# Fitting a minibinder to a MarR family protein

A histidine, the only one in the target's sequence, sits on a helix beside threonines and a leucine, offering both a ring to lean on and a partner for hydrogen bonds. The target is a MarR family protein from Actinomycetes, and the binder is a 67-residue miniprotein. Every structure and binding outcome here comes from computation rather than experiment.

Target sequence: MAAQEGPDRERVLDWVERVATFVSAEWGLAPISGRVLGWLMVCDPPAQTASDIAGAIGASRASLTTNMHLLTTIRLVRKFRKPGERNVYYRIEDDAWSKVIRQKLAVFAAFDEVAADGLRLGWADEARTARIRSARSSIAALTKVLDQAPD

Starting binder: SELRRQKKIAFGSQLLLWQGDPGARAVTRKYKSALDADDEDLDEEDLEDWDPEEVIALAREEMRRLQ

All mutations are in the binder. Each variant is built from, and compared with, the working design, meaning the best so far.

## L47S

What does serine do in place of leucine on helix 3?

Prediction: Affinity is lower. Leucine lies against target T65, T66 and H69. Serine keeps the backbone hydrogen bond to H69 but nestles only against T66, so lost nonpolar contact is the likely cost.

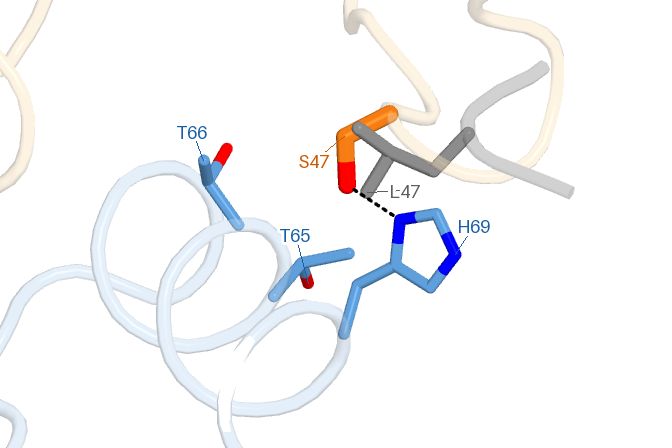
L47S beside T65, T66 and H69, with the old side chain gray, the new one orange and target residues blue. Here and below, any dashes link polar atoms that lie close in one sampled model; the text follows the consensus of the predictions, so the two can differ.

## L15K

How does lysine fare here on helix 1?

Prediction: Affinity is much lower, and the variant cannot be placed reliably. Leucine only grazes target L70, T73 and I74, but a charge may be unwelcome beside this largely nonpolar patch.

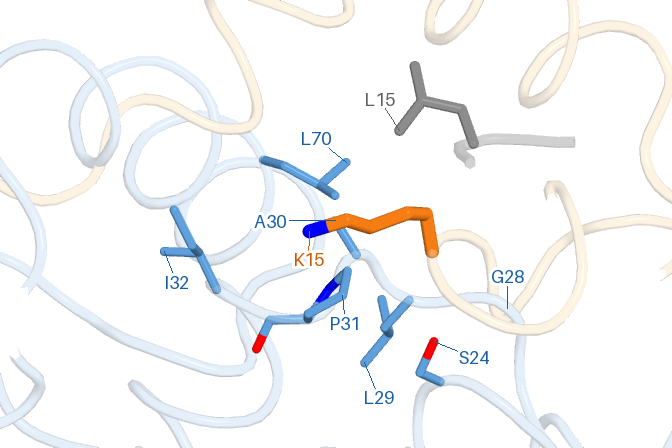
L15K laid onto the earlier pose, with target G28, L29, A30 and L70.

## D36Y, L42Y and L47F

What follows from three new aromatic rings?

Prediction: They greatly diminish binding, leaving the complex uncertain. Binder D36 can no longer offer its carboxylate to target N67, and larger rings may crowd target T65 and T66. No single mutation can be blamed.

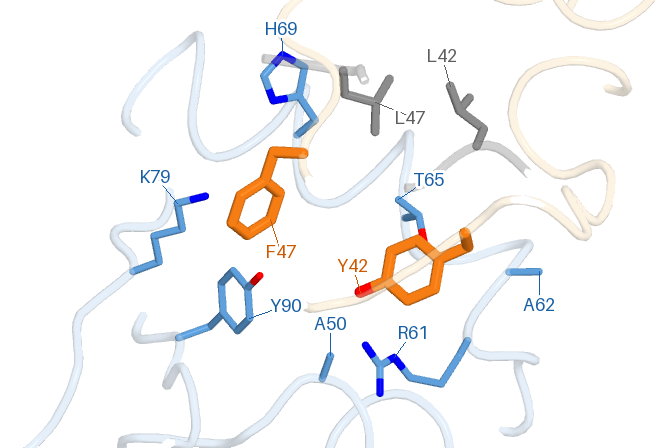
L47F and L42Y laid onto the earlier pose, near target T65, H69 and K79.

## K7V, D39N and E48Y

What happens when three charged residues become neutral?

Prediction: Affinity falls. Positions 7 and 39 remain peripheral. Tyrosine 48 touches target H69 and hydrogen-bonds to target K79, but replaces a salt bridge to that lysine, possibly a poor trade.

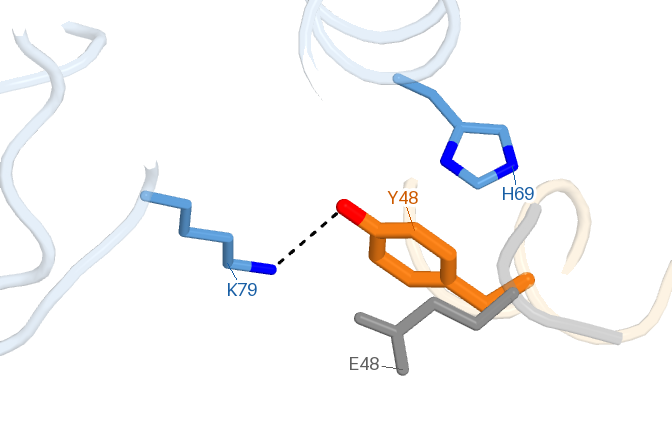
E48Y beside target H69 and K79.

## F11Y, L47V and V55L

How do three conservative swaps compare?

Prediction: Affinity is about the same, so they are not kept. Tyrosine 11 adds hydrogen bonds to target H69 and T73. Valine 47 holds target T65 and H69 but releases T66, while position 55 stays off the interface. Gains and losses may cancel.

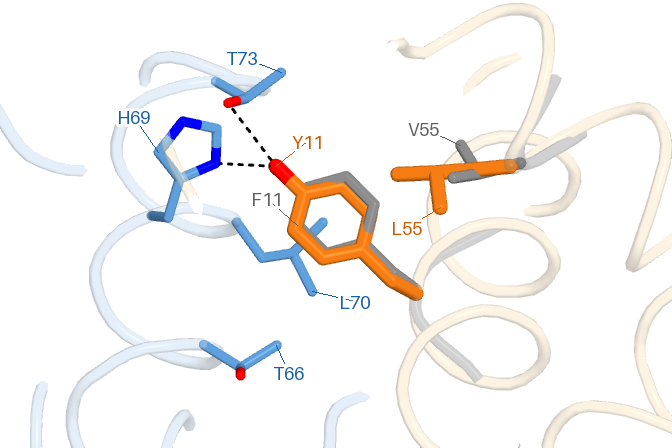
F11Y and V55L, with target T66, H69, L70 and T73.

## D36M

What does methionine bring to this spot on helix 2?

Prediction: It diminishes binding. Like aspartate, methionine rests on target I32, but it loses the hydrogen bond to target N67. That polar link probably matters.

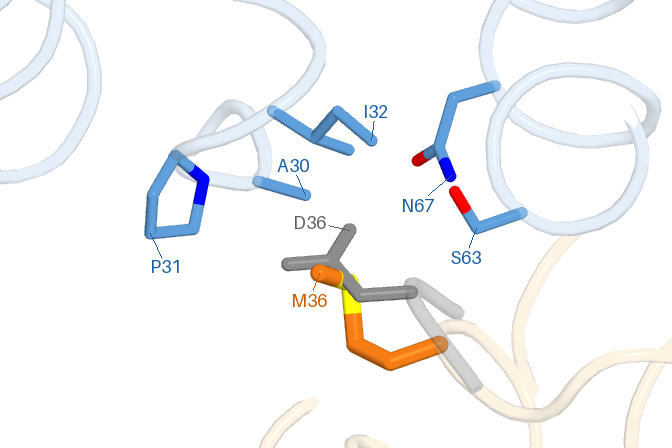
D36M near target I32, S63 and N67.

## W18D, Q19T and D39A

How does the binder respond to two mutations on helix 1 and one in a loop?

Prediction: Affinity drops sharply, and no dependable arrangement emerges. Tryptophan spans target I74, L76, K99, V100 and Q103, a mostly nonpolar surface ill suited to a small, charged aspartate. The other two positions make only glancing contact, making W18D the main suspect.

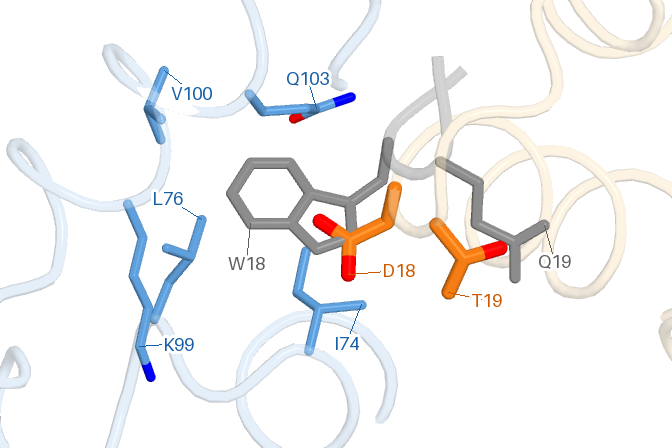
W18D and Q19T, with target I74, L76, K99, V100 and Q103.

## F11M, W18E and K32M

What about two methionines and a glutamate?

Prediction: Affinity is lower. Methionine 11 preserves contact with target H69 and L70. Methionine 32 loses a hydrogen bond to target S24 but still covers A30 and P31. Glutamate 18 retains only target I74 from tryptophan's broad footprint, plausibly the largest cost.

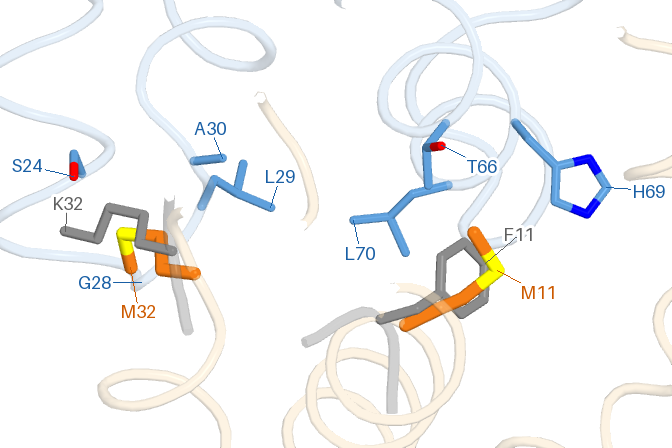
K32M and F11M, with target S24, A30, H69 and L70.

## K7R, F11N and D36N

How do an arginine and two asparagines fare?

Prediction: Binding is greatly diminished, and the binder's position is unclear. Asparagine 11 removes the ring lying on target H69 and L70, while asparagine 36 removes the charge facing target N67. Either could contribute.

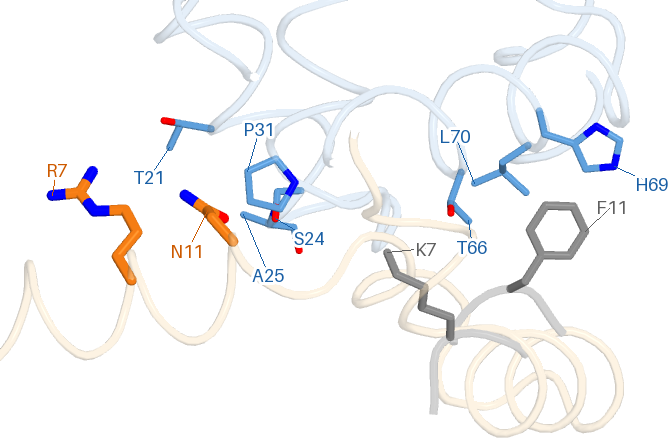
F11N and K7R laid onto the earlier pose, with target T66, H69 and L70.

## K7E, W18Y and E44V

What comes of a charge reversal, a different ring and a valine?

Prediction: Affinity is far lower, with no trustworthy model of the complex. Tyrosine may cover less of the patch around target I74 and V100, and valine cannot reproduce binder E44's hydrogen bond to target Y90. Their effects cannot be separated from K7E.

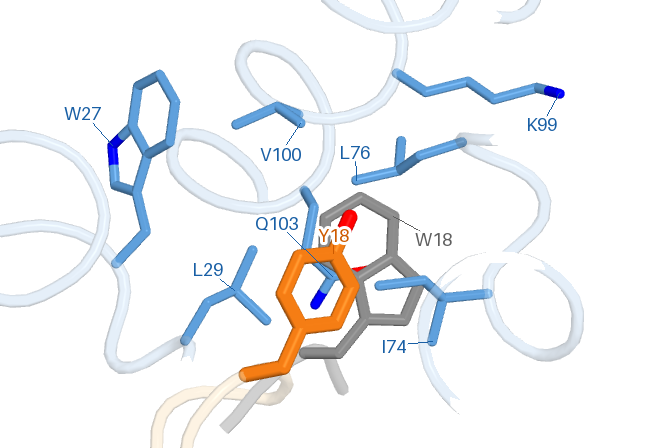
W18Y among target I74, L76, V100 and Q103.

## Q14D, K32Y and L47V

What happens with one mutation on each of the first three helices?

Prediction: The set sharply diminishes binding and leaves the docking unresolved. L47V has already appeared without overall harm, which points toward the others. Aspartate 14 cannot donate a hydrogen bond to target G28's backbone, and tyrosine 32 may crowd target A30 and P31.

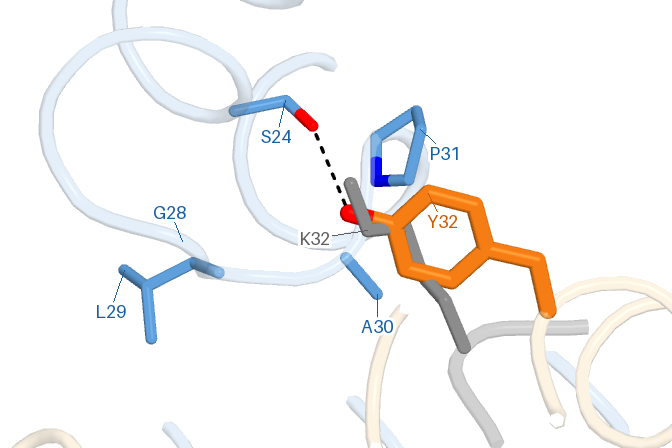
K32Y near target S24, A30 and P31.

## L47D

How does aspartate compare with leucine on helix 3?

Prediction: Affinity plunges, and no reliable complex forms in the model. A carboxylate against target T65, T66 and H69 probably sacrifices both nonpolar contact and its own hydration.

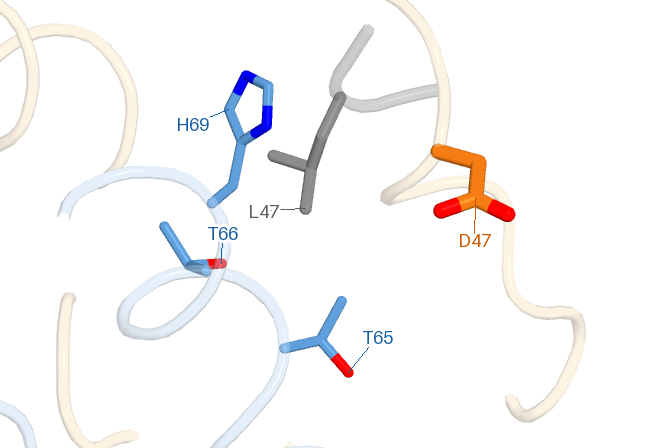
L47D laid onto the earlier pose, beside target T65, T66 and H69.

## L35F, L47V and V55L

What does phenylalanine on helix 2 do alongside two aliphatic swaps?

Prediction: The trio boosts binding and becomes the working design. Phenylalanine keeps leucine's contacts with target A30, T66 and N67 and also reaches L70, while its backbone hydrogen bond moves from N67 to T66. Binder L15 now settles against target L70 too. The other two mutations appeared in the unchanged F11Y variant, suggesting, without proving, that L35F drives the gain.

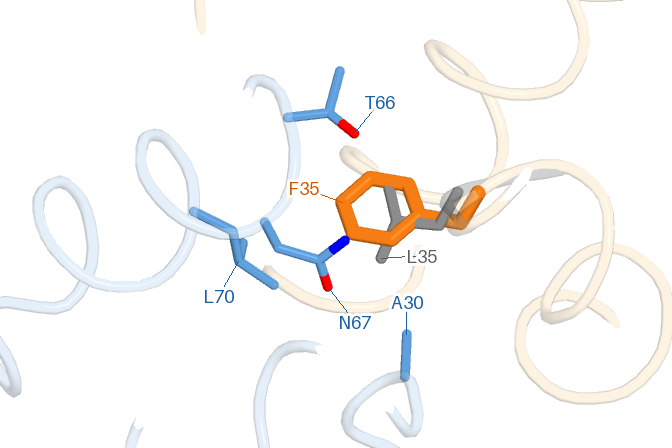
L35F among target A30, T66, N67 and L70.

## K32T

What happens when a long lysine on helix 2 becomes threonine?

Prediction: Affinity is higher, and K32T joins the working design. Threonine gives up hydrogen bonds to target S24 yet stays against A30 and P31. The contacts alone do not explain the gain; a compact side chain may lose less freedom on binding.

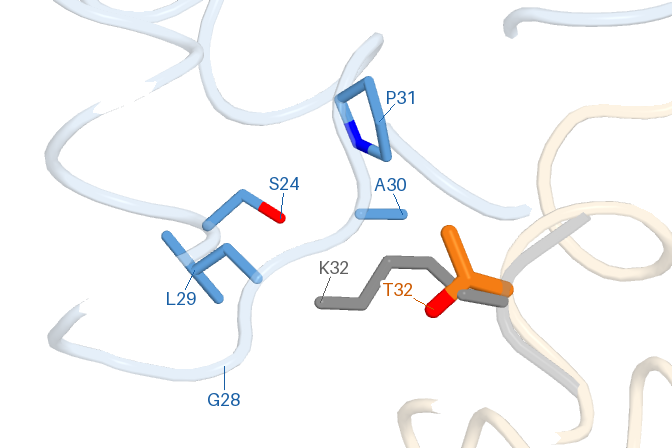
K32T with target S24, A30 and P31.

## F35L

What if position 35 returns to leucine?

Prediction: The reversal diminishes binding. Leucine touches target A30 and T66 but no longer lies against N67 or L70. This single mutation supports a benefit from the ring, probably through fuller coverage.

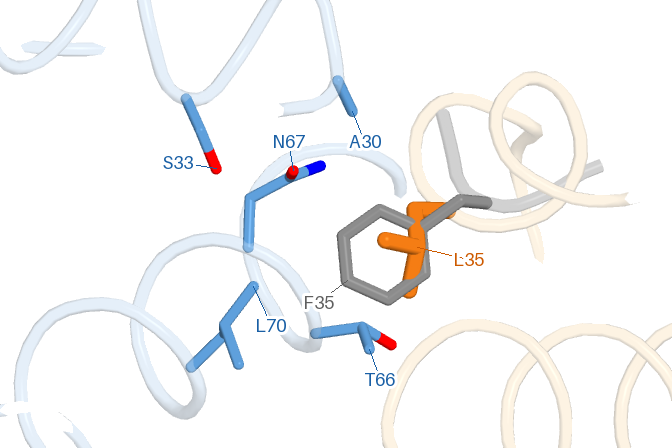
F35L near target A30, T66, N67 and L70.

## F11Y, T32S and F35L

How does that reversal behave with a tyrosine and a serine?

Prediction: Affinity is much lower. Tyrosine 11 again hydrogen-bonds to target H69 and T73, but serine 32 makes no lasting contact and leucine 35 rests only on target A30. Binder D36 also loses its hydrogen bonds, suggesting that helix 2 loosens.

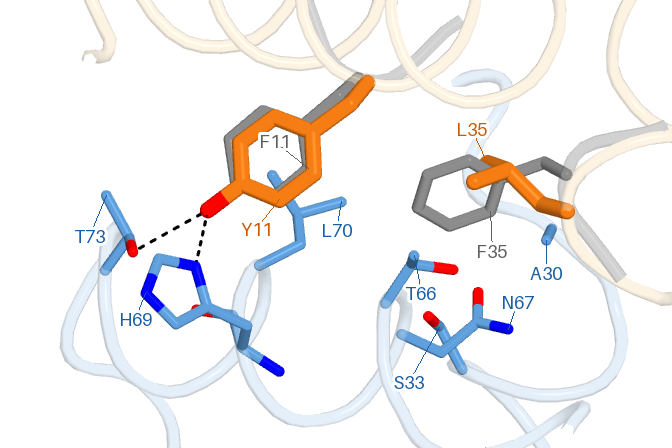
F35L and F11Y, with target A30, N67, H69, L70 and T73.

## V47E

What does glutamate do in valine's place on helix 3?

Prediction: It strongly diminishes binding. Glutamate gains a hydrogen bond to target T66 but loses contact with H69, including the backbone bond. As with aspartate, this site seems to disfavor negative charge.

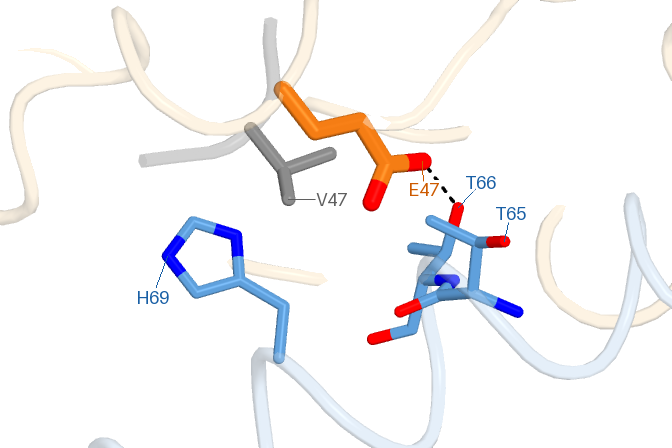
V47E beside target T65, T66 and H69.

## L17M, E40R and E44R

What follows from a methionine and two charge reversals?

Prediction: Affinity is essentially unchanged, and the working design stays. Methionine 17 gains contact with target G28, while position 40 remains marginal. Arginine 44 trades a salt bridge with target R61 for contact with V88, close to the like charges of K79 and R81. That bridge may be dispensable, or its loss offset.

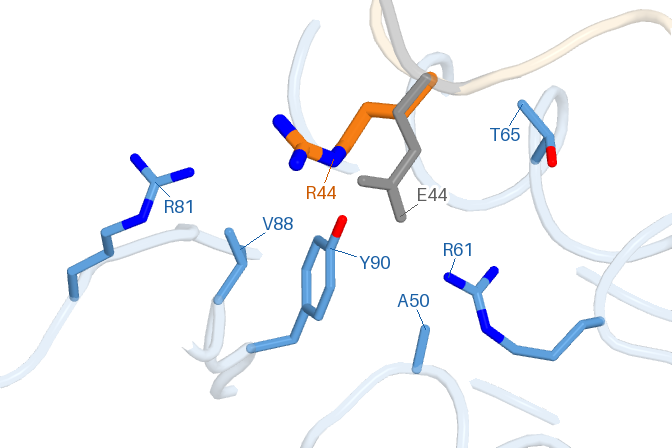
E44R near target R61, R81, V88 and Y90.

## Q14S, L15F and F35M

How do these three changes in size play out?

Prediction: Affinity is lower. Serine 14 loses glutamine's hydrogen bond to target A30's backbone, and phenylalanine 15 shifts from target L70 to T73 and I74. Methionine 35 touches the same residues as the ring did, though perhaps less snugly. The cause is not isolated.

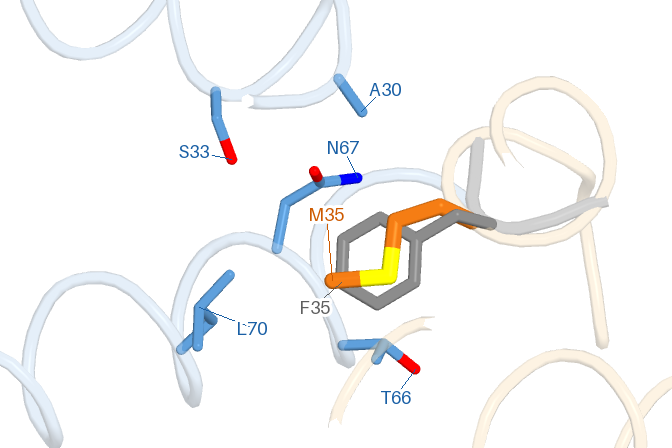
F35M among target A30, T66, N67 and L70.

## The final design

The best design carries K32T, L35F, L47V and V55L. Its interface is modelled with confidence, and its predicted affinity is much higher than the starting binder's.

Final binder: SELRRQKKIAFGSQLLLWQGDPGARAVTRKYTSAFDADDEDLDEEDVEDWDPEELIALAREEMRRLQ

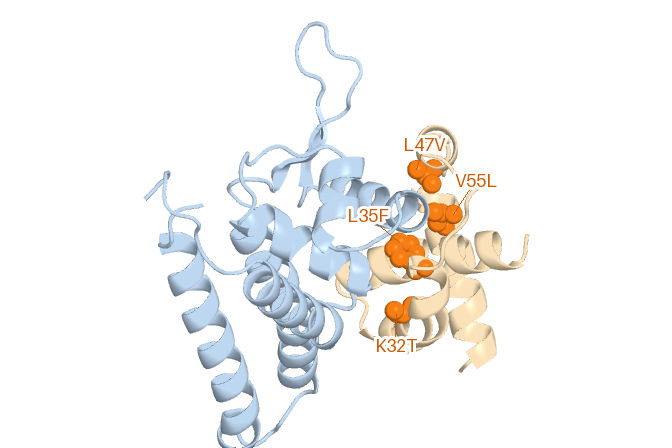
The final complex, with the target pale blue, the binder pale orange and side chains that differ from the start as orange spheres.

## What this target wants

The predictions favor nonpolar coverage around target L70, supplied by binder F11, L15 and especially the ring of F35. They favor a compact threonine at binder position 32 against target A30 and P31, and leucine or valine at 47 against target T65 and H69. Binder W18 spreads across the patch around target I74 and V100; every variant replacing it fares worse, though always alongside other mutations.

Among polar contacts, the predictions favor keeping binder D36 paired with target N67. Binder Q14's hydrogen bond to the target backbone and E48's salt bridge to target K79 also look worth keeping, on less direct evidence.

They disfavor lysine at binder position 15, serine or an acidic residue at 47, and shrinking the ring at 35 to leucine. In these models, an extra hydrogen bond does not reliably make up for lost nonpolar contact.